The starting design was a 63-residue minibinder set against an archaeal ester cyclase.

Target sequence: MIDSVERKIFSLIDENKAIGRKMMEAVNKQDLDALDDLLVPEYMNKQLKLQSREDLKEILRRQYKGMPDVHRTLEDIIADENSVWIKVTITGTHTGEYRGIAPTGKKYVMEAVPHYRIVDGKIVEGWSVWNPLDLFKQLGVIEYNGFPDEIIQPI

Starting binder: MRRKNAFFIYGDFLSLDALFEILDELEEEYDPDEVILYLVTKDGYIVFRNADEFREWLRRLRQ

Co-folded model of the target and the binder:
């Protein structure tokens, strides 16, 4: 017999997965007002130095400005009773200014894994695995040139 | 010179703020002493022997 605690945990897992899907849907629609239903006002992201839900909206607005066709394809989703991990492929074209980078016109493909901590059905904290240097390389603004034995002269 | 991770940074597309952000992201993955940085523009290039040297140079431009 499955006890009632196990049934409660499975229900939270399904709810937390649904929150993760709704988050990706809102971001893909560029519907930042929908974040008010998903995140607490004091949403925190130490990695990005965000201290509020409004700070996250501003980061997203900057992304939409530089990359108005940005899209997150949901590849996989895993949750427990307190959190959700979402694997996404992020695609788009760099056609506007983004983080001080003038538009390059380049297409990009990135993988990312956002994680959200969830309390009482609301996202309270976020963190993400992604590689910003890979994005910069795809945009052509940096180049990794390995481990040279001497100072290299650029061409 | 000890072997370091070499990065070319193509500055013609980049604001000063973007150069700081690129440096911040490099330092998330690399120790400041593990990198050598080439800031490349249409007019030539500048070599920075570590990330701290580049950051200090950028700070002087902001002043």
């Amino acid at each position: 017999m499955i006890d009632s605690v196990e049934r409660k945990i499975f229900s939270l897992i399904d709810e937390n997965k649904a929150i993760g899907r709704k988050m990706m849907e809102a971001v893909n629609k560029q519907d930042l007002d929908a974040l008010d239903d998903l995140l607490v006002p004091e949403y925190m992201n130490k990695q990005l130095k965000l201290q509020s839900r409004e700070d996250l909206k501003e980061i997203l607005r900057r992304q939409y400005k530089g990359m108005p066709d940005v899209h997150r394809t949901l590849e996989d989703i895993i949750a427990d009773e307190n959190s959700v991990w979402i694997k996404v492929t992020i695609t788009g074209t760099h056609t506007g200014e983004y983080r001080g980078i003038a538009p390059t016109g380049k297409k990009y493909v990135m993988e990312a894994v956002p994680h959200y901590r969830i309390v009482d059905g609301k996202i309270v904290e976020g963190w993400s695995v992604w590689n910003p240097l890979d994005l910069f390389k795809q945009l052509g603004v940096i180049e990794y040139n390995g481990f040279p034995d001497e100072i290299i002269q650029p061409i | 010179m000890r072997r370091k991770n070499a990065f070319f940074i193509y500055g013609d597309f980049l604001s000063l703020d973007a150069l700081f952000e690129i440096l911040d992201e490099l330092e998330e993955e690399y120790d400041p002493d593990e990198v050598i940085l080439y800031l490349v523009t249409k007019d030539g290039y500048i070599v920075f022997r570590n990330a701290d040297e580049f950051r200090e140079w950028l700070r002087r431009l902001r002043q």

The binder's first strand paired with the target's backbone along V141 to G146, and the loop after it hydrogen-bonded to target G100 and A102. Its first helix lay across the target's nonpolar P132, L133 and F136, with two glutamates reaching target R99. Binder Y38 and Y45 met the target's tail. All structures and outcomes here are model predictions, untested by experiment.

Each mutant was compared with the baseline, the best design up to that point.

## Mutant 1: N5L, Y10R, Y38I

Given N5L, Y10R and Y38I, the mutant was expected to fall far short of the baseline in binding. No reliable pose emerged. Binder N5 had hydrogen-bonded to target Y144, Y10 to E143 and Y38 to the backbone of I152. All three side chains changed together, so none could be singled out.

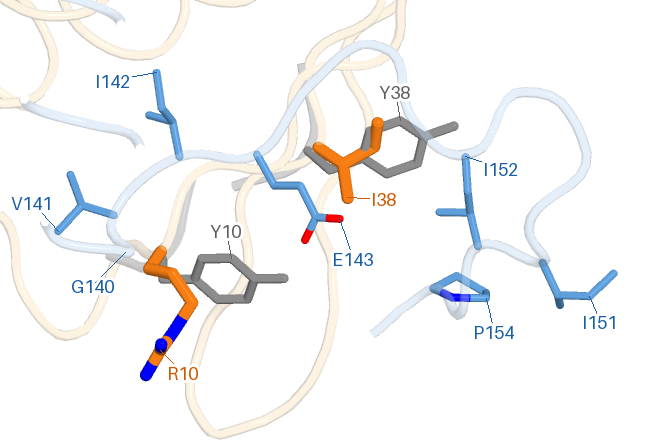
Y10R and Y38I near target V141, E143 and I152, with old side chains gray, new ones orange and target residues blue. Only one of the repeated predictions is pictured each time, with dashes for its possible hydrogen bonds; some don't hold up in repeat predictions, and the text doesn't count them.

## Mutant 2: F8K, Y30F

With F8K and Y30F, the prediction was better binding. On the first strand, K8 kept its backbone bond to target E143 but gave up the phenylalanine's packing on N145, I152 and P154. A positive charge may have suited the acidic E143, though no salt bridge appeared. Loop residue 30 only grazed target L133 either way. This became the baseline.

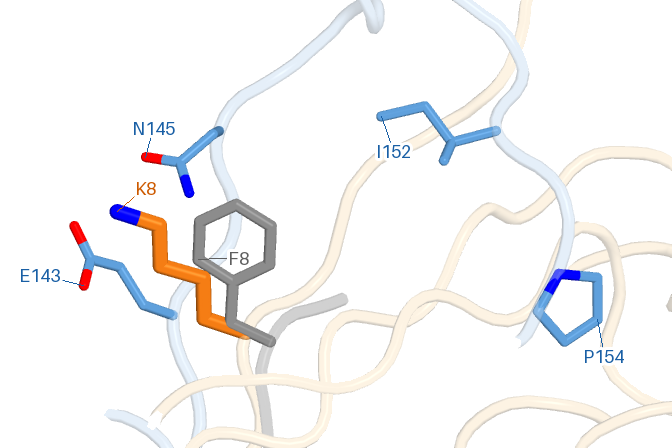
F8K beside target E143, N145, I152 and P154.

## Mutant 3: R3I, E25D

R3I and E25D likely made the binder much looser than the baseline. In the opening loop, I3 gained packing on target F147. On the helix, the shorter D25 formed a salt bridge with target R99 but lost L133, and binder F13 came off target A102. Nonpolar coverage may have been worth more than the ion pair.

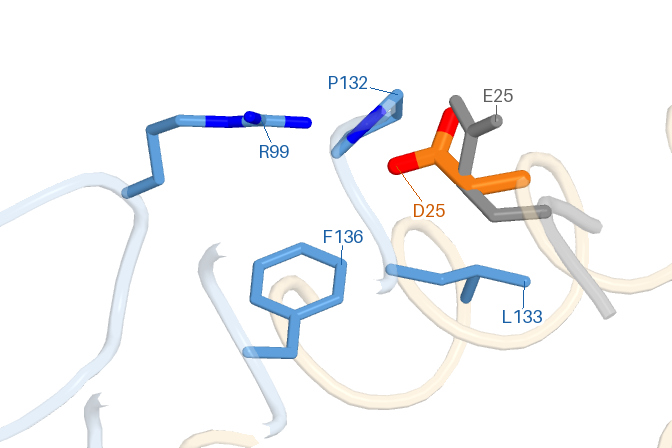
E25D among target R99, P132, L133 and F136.

## Mutant 4: S15T, A18D

The S15T, A18D mutant was predicted to engage the target far less strongly than the baseline, and had no dependable pose. Binder S15 and A18 had both rested on target G100. Since glycine lets a partner come very close, a charged aspartate may have lacked both room and water there.

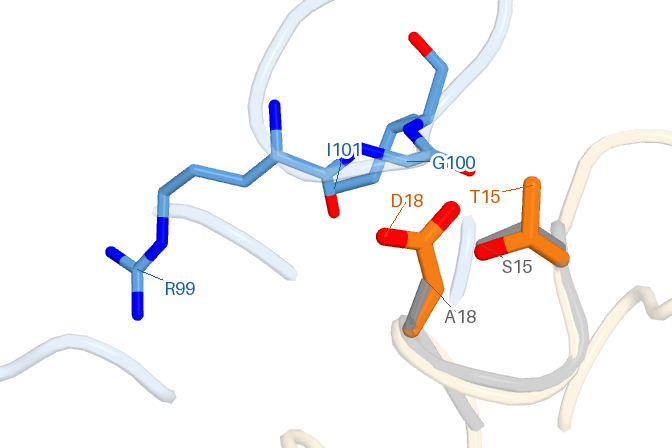
S15T and A18D, laid onto the earlier pose, by target R99, G100 and I101.

## Mutant 5: F7W, L26T

Predicted affinity after F7W and L26T was sharply reduced. On the strand, W7 spread beyond target Y144 to I142 and E143. On the helix, however, the small, polar T26 scarcely reached target L133, and binder E25 lost F136. The larger ring apparently did not make up for looser helix packing.

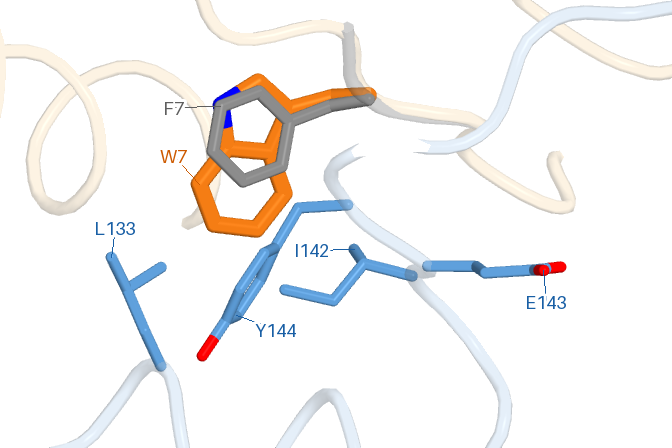
F7W by target I142, E143 and Y144, with the old binder laid onto the new pose.

## Mutant 6: F7V, F13L

For F7V and F13L, the computed consequence for complex formation was a gain. V7 still packed on target Y144, and valine generally suits a strand. In the loop, L13 kept its backbone bond and packing with target A102 while releasing T104 and V141. The contacts did not explain the gain, but both substitutions entered the baseline.

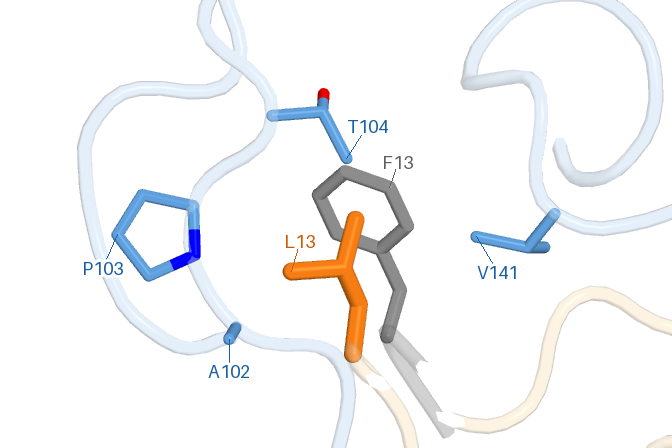
F13L near target A102, T104 and V141.

## Mutant 7: Y10G, L26I, R49K

Carrying Y10G, L26I and R49K, the mutant was expected to bind far below the baseline. G10 kept the backbone bond to target V141 but lost the tyrosine's packing there and its hydrogen bond to E143. I26 still met target L133, and position 49 stayed off the interface. The missing tyrosine was the likeliest cause, especially as glycine also destabilizes strands.

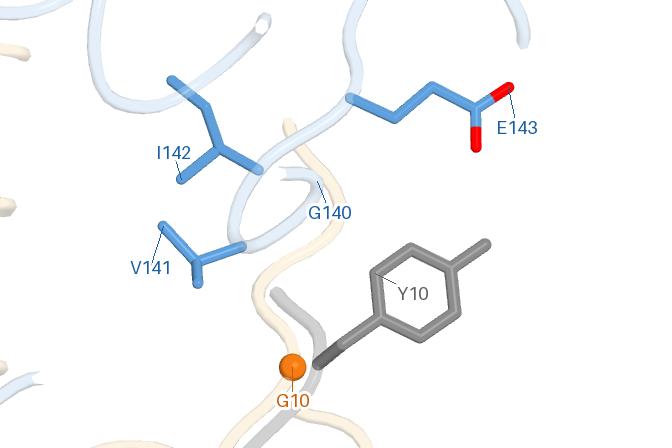
Y10G opposite target V141, I142 and E143.

## Mutant 8: K8Q, S15N, A18P

K8Q, S15N and A18P together gave much worse predicted binding. Q8 added hydrogen bonds to the backbone of target N145 and G146, but the pose shifted. N15 lost serine's backbone pairing with target G100, P18 pressed on I101 as well as G100, and binder L13 and L14 lost their hold on A102, I101 and V141. Proline may have dislodged the loop.

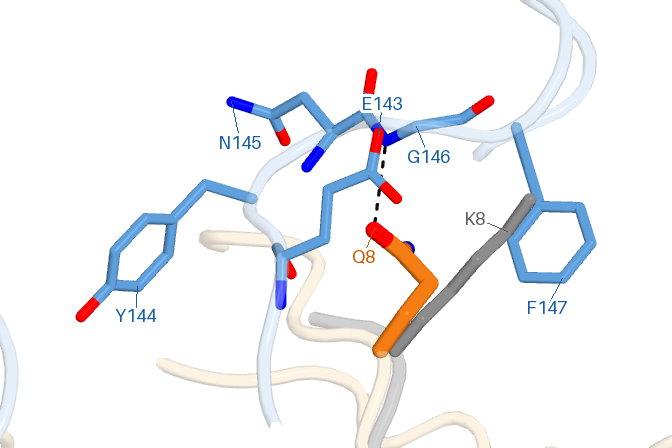
K8Q alongside target E143, N145, G146 and F147.

## Mutant 9: S15T, E25Y

S15T and E25Y likely left the binder neither tighter nor looser, and the baseline stayed. T15 held target G100 as serine had, which pointed to A18D as the trouble in mutant 4. Y25 covered target P132, L133 and F136 just as glutamate had, suggesting that reach mattered here more than a negative charge.

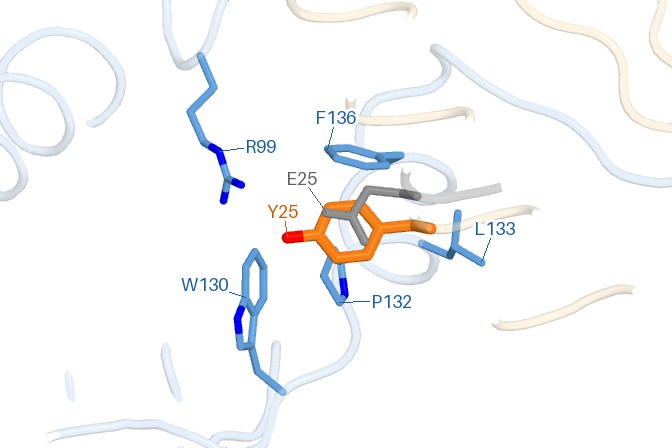
E25Y over target P132, L133 and F136.

## Mutant 10: K8H, E29Y

The K8H, E29Y mutant engaged the target about as strongly as the baseline in the model, and was not kept. H8 retained the backbone bond to target E143 but left N145, as did binder A6. On the helix, Y29 still met target L133 and added N131 and F147. Gains and losses may have cancelled.

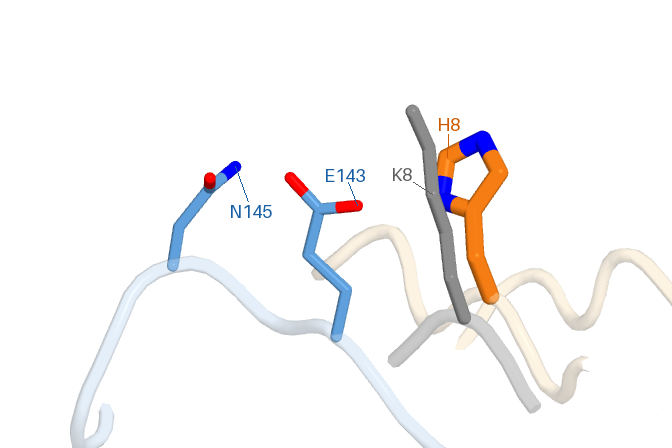
K8H next to target E143 and N145.

## Mutant 11: S15A, E25K

Modelled affinity after S15A and E25K was reduced. The contacts showed no reason: A15 still held target G100, and K25 still covered P132, L133 and F136. Lysine may have been repelled by the nearby target R99, or the loop may have missed serine's hydroxyl.

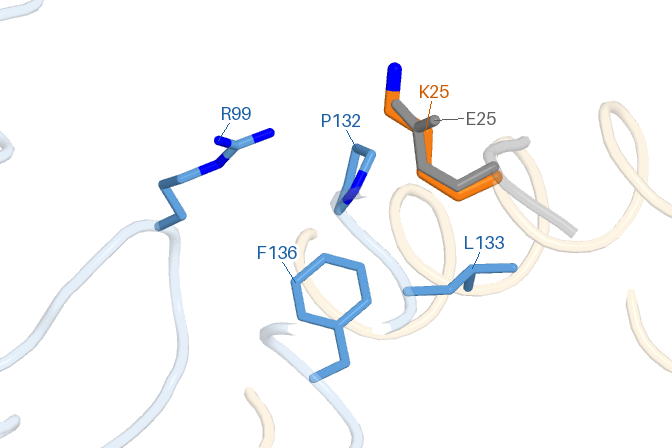
E25K near target R99, P132, L133 and F136.

## Mutant 12: N5T, L13A, L26S

N5T, L13A and L26S brought a large predicted loss in complex formation. A13 lost both the backbone bond and firm packing with target A102, S26 hardly reached L133, and T5 only brushed Y144. Shrinking two leucines probably left the loop and helix with too little nonpolar surface to grip.

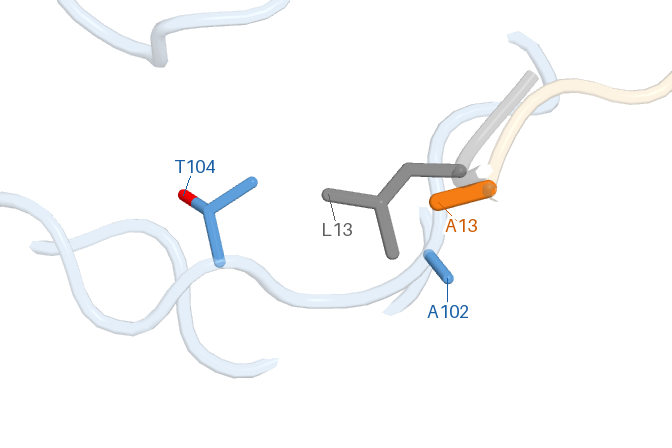
L13A by target A102 and T104.

## Mutant 13: K4Q, K8Q, E29K

Given K4Q, K8Q and E29K, the mutant was expected to roughly equal the baseline, which remained in place. Q4 grazed target N145, Q8 kept the backbone bond to E143 and added one to G146, and K29 packed on L133 despite the reversed charge. Tolerance of Q8 suggested that mutant 8 had suffered at positions 15 or 18.

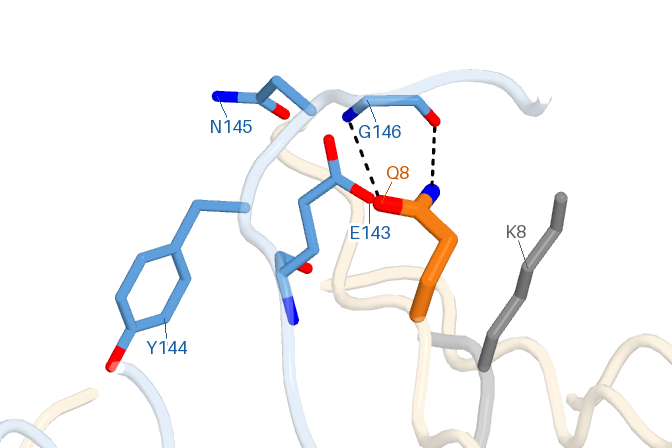
K8Q beside target E143, N145 and G146.

## Mutant 14: A6F, E21D

With A6F and E21D, predicted binding was about the same, and neither was adopted. F6 kept the strand's backbone bond to target N145 and added packing on F147 and I152, without evident benefit. On the helix, D21 preserved the salt bridge to target R99, so either acid seemed adequate.

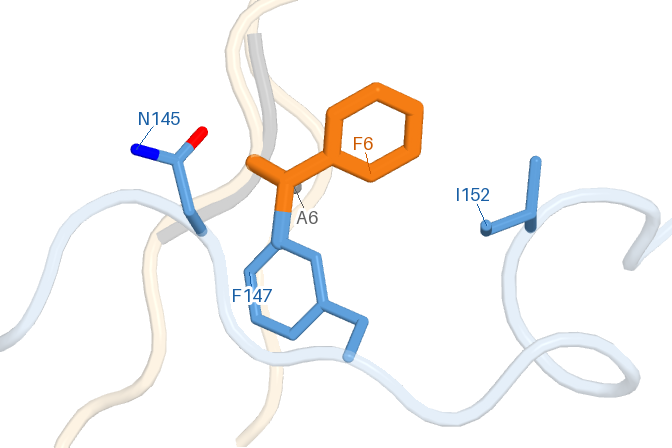
A6F against target N145, F147 and I152.

## Mutant 15: Y10T, I22Y

Y10T and I22Y likely made a far looser binder, for which no convincing pose was found. Threonine was probably too short to replace Y10 across target V141 and E143. Binder I22 had nestled against target F136 and I142, where a bulky tyrosine may not have fitted. Either could have been responsible.

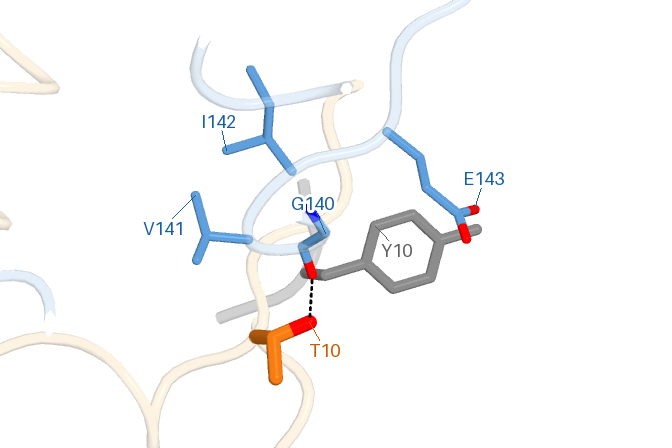
Y10T facing target V141, I142 and E143.

## Mutant 16: A18W, I36W

The A18W, I36W mutant was modelled as engaging the target far more weakly than the baseline, with no settled pose. Binder I36, on the second strand, had made no lasting target contact, though tryptophan there could have disturbed the fold. More probably, W18 overfilled the space alanine had occupied against target G100.

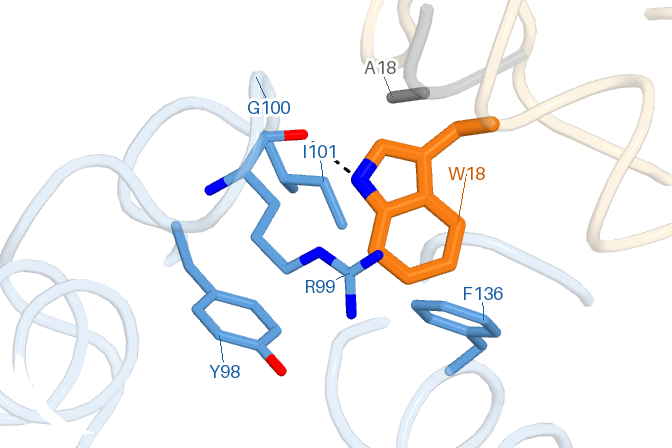
A18W near target R99, G100, I101 and F136.

## Mutant 17: E21K, I36K

Expected affinity after E21K and I36K was lower. K21 lost the salt bridge to target R99 and put a like charge in its place, a plausible reason given that aspartate had been tolerated. K36 stayed clear of the target, although an effect on the binder's fold could not be excluded.

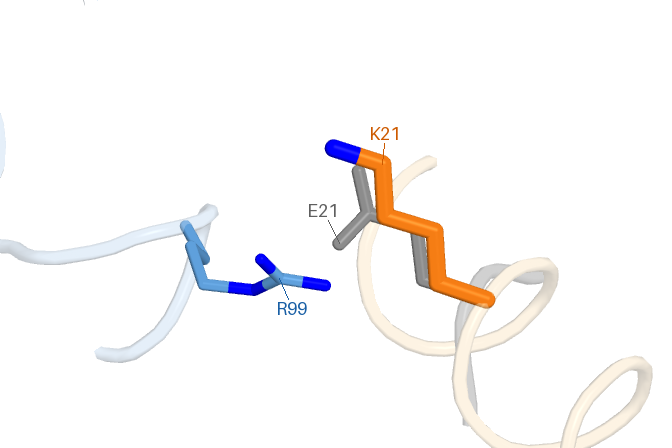
E21K and target R99.

## Mutant 18: R2V, A18V, I22L

For R2V, A18V and I22L, the predicted effect on complex formation was a large loss. V2 stayed off the target, and L22 kept target F136 and I142. V18 reached beyond G100 to I101 and F136, while binder S15 lost G100 and E25 lost F136. Even valine seemed large enough to wedge the partners apart.

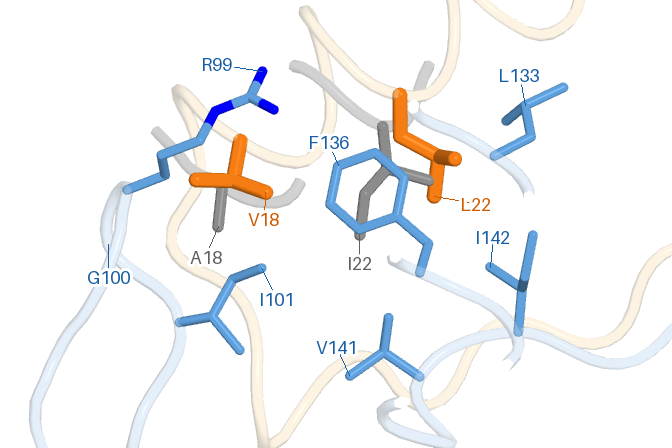
A18V and I22L among target G100, I101, F136 and I142.

## Mutant 19: N5L, A6P, S15T

Given N5L, A6P and S15T, the mutant was expected to surpass the baseline in binding. N5 had lacked a stable contact in the baseline, whereas L5 packed on target Y144, G146 and F147. P6, having no amide hydrogen, gave up the backbone bond to target N145, and T15 kept G100. The new nonpolar packing plausibly outweighed the lost bond, and all three substitutions were kept.

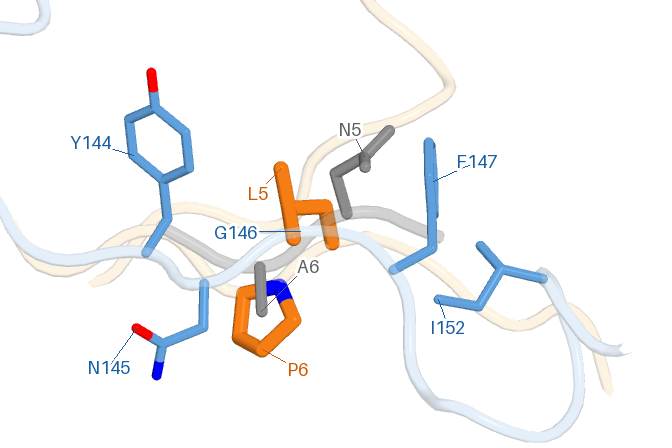
N5L and A6P by target Y144, N145, G146 and F147.

## What the target wanted

Mutant 19 was the best design overall, with a confidently modelled interface and far better predicted binding than the start. It carried N5L, A6P, F7V, F8K, F13L, S15T and Y30F.

Final binder: MRRKLPVKIYGDLLTLDALFEILDELEEEFDPDEVILYLVTKDGYIVFRNADEFREWLRRLRQ

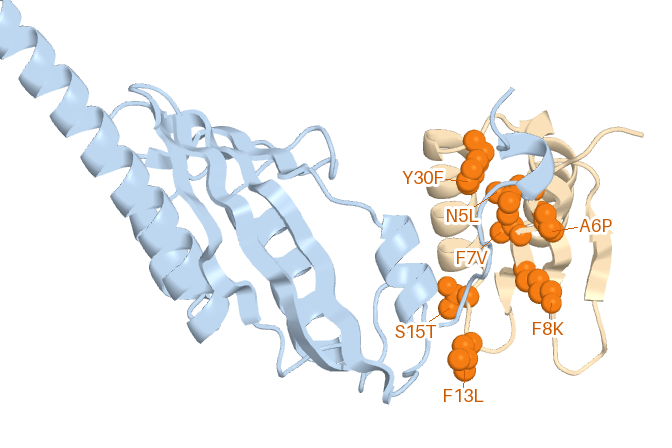
The final complex, with the target pale blue, the binder pale orange and the side chains changed from the start as orange spheres.

No substitution was tested alone, so these preferences were inferences. The predictions favored a strand paired with target V141 and E143 through binder positions 10 and 8. Tyrosine suited position 10, where every mutant with a replacement fared much worse, while position 8 accepted lysine, glutamine or histidine. Nonpolar L5, V7 and I9 covered target F147, Y144 and I142.

In the binder's loop, the predictions favored leucines at 13 and 14 against target A102 and I101, with serine or threonine at 15 on G100. On the helix they favored alanine at 18, an acid at 21 for target R99, and I22 and L26 against F136, I142 and L133. Position 25 suited glutamate or tyrosine, long enough to span target P132, L133 and F136, and position 29 was permissive.

The changes to avoid were anything larger than alanine at 18, small residues at 10, 13 or 26, aspartate at 25, and lysine near target R99. Extra contacts were seldom enough when the strand, loop or helix lost its close fit.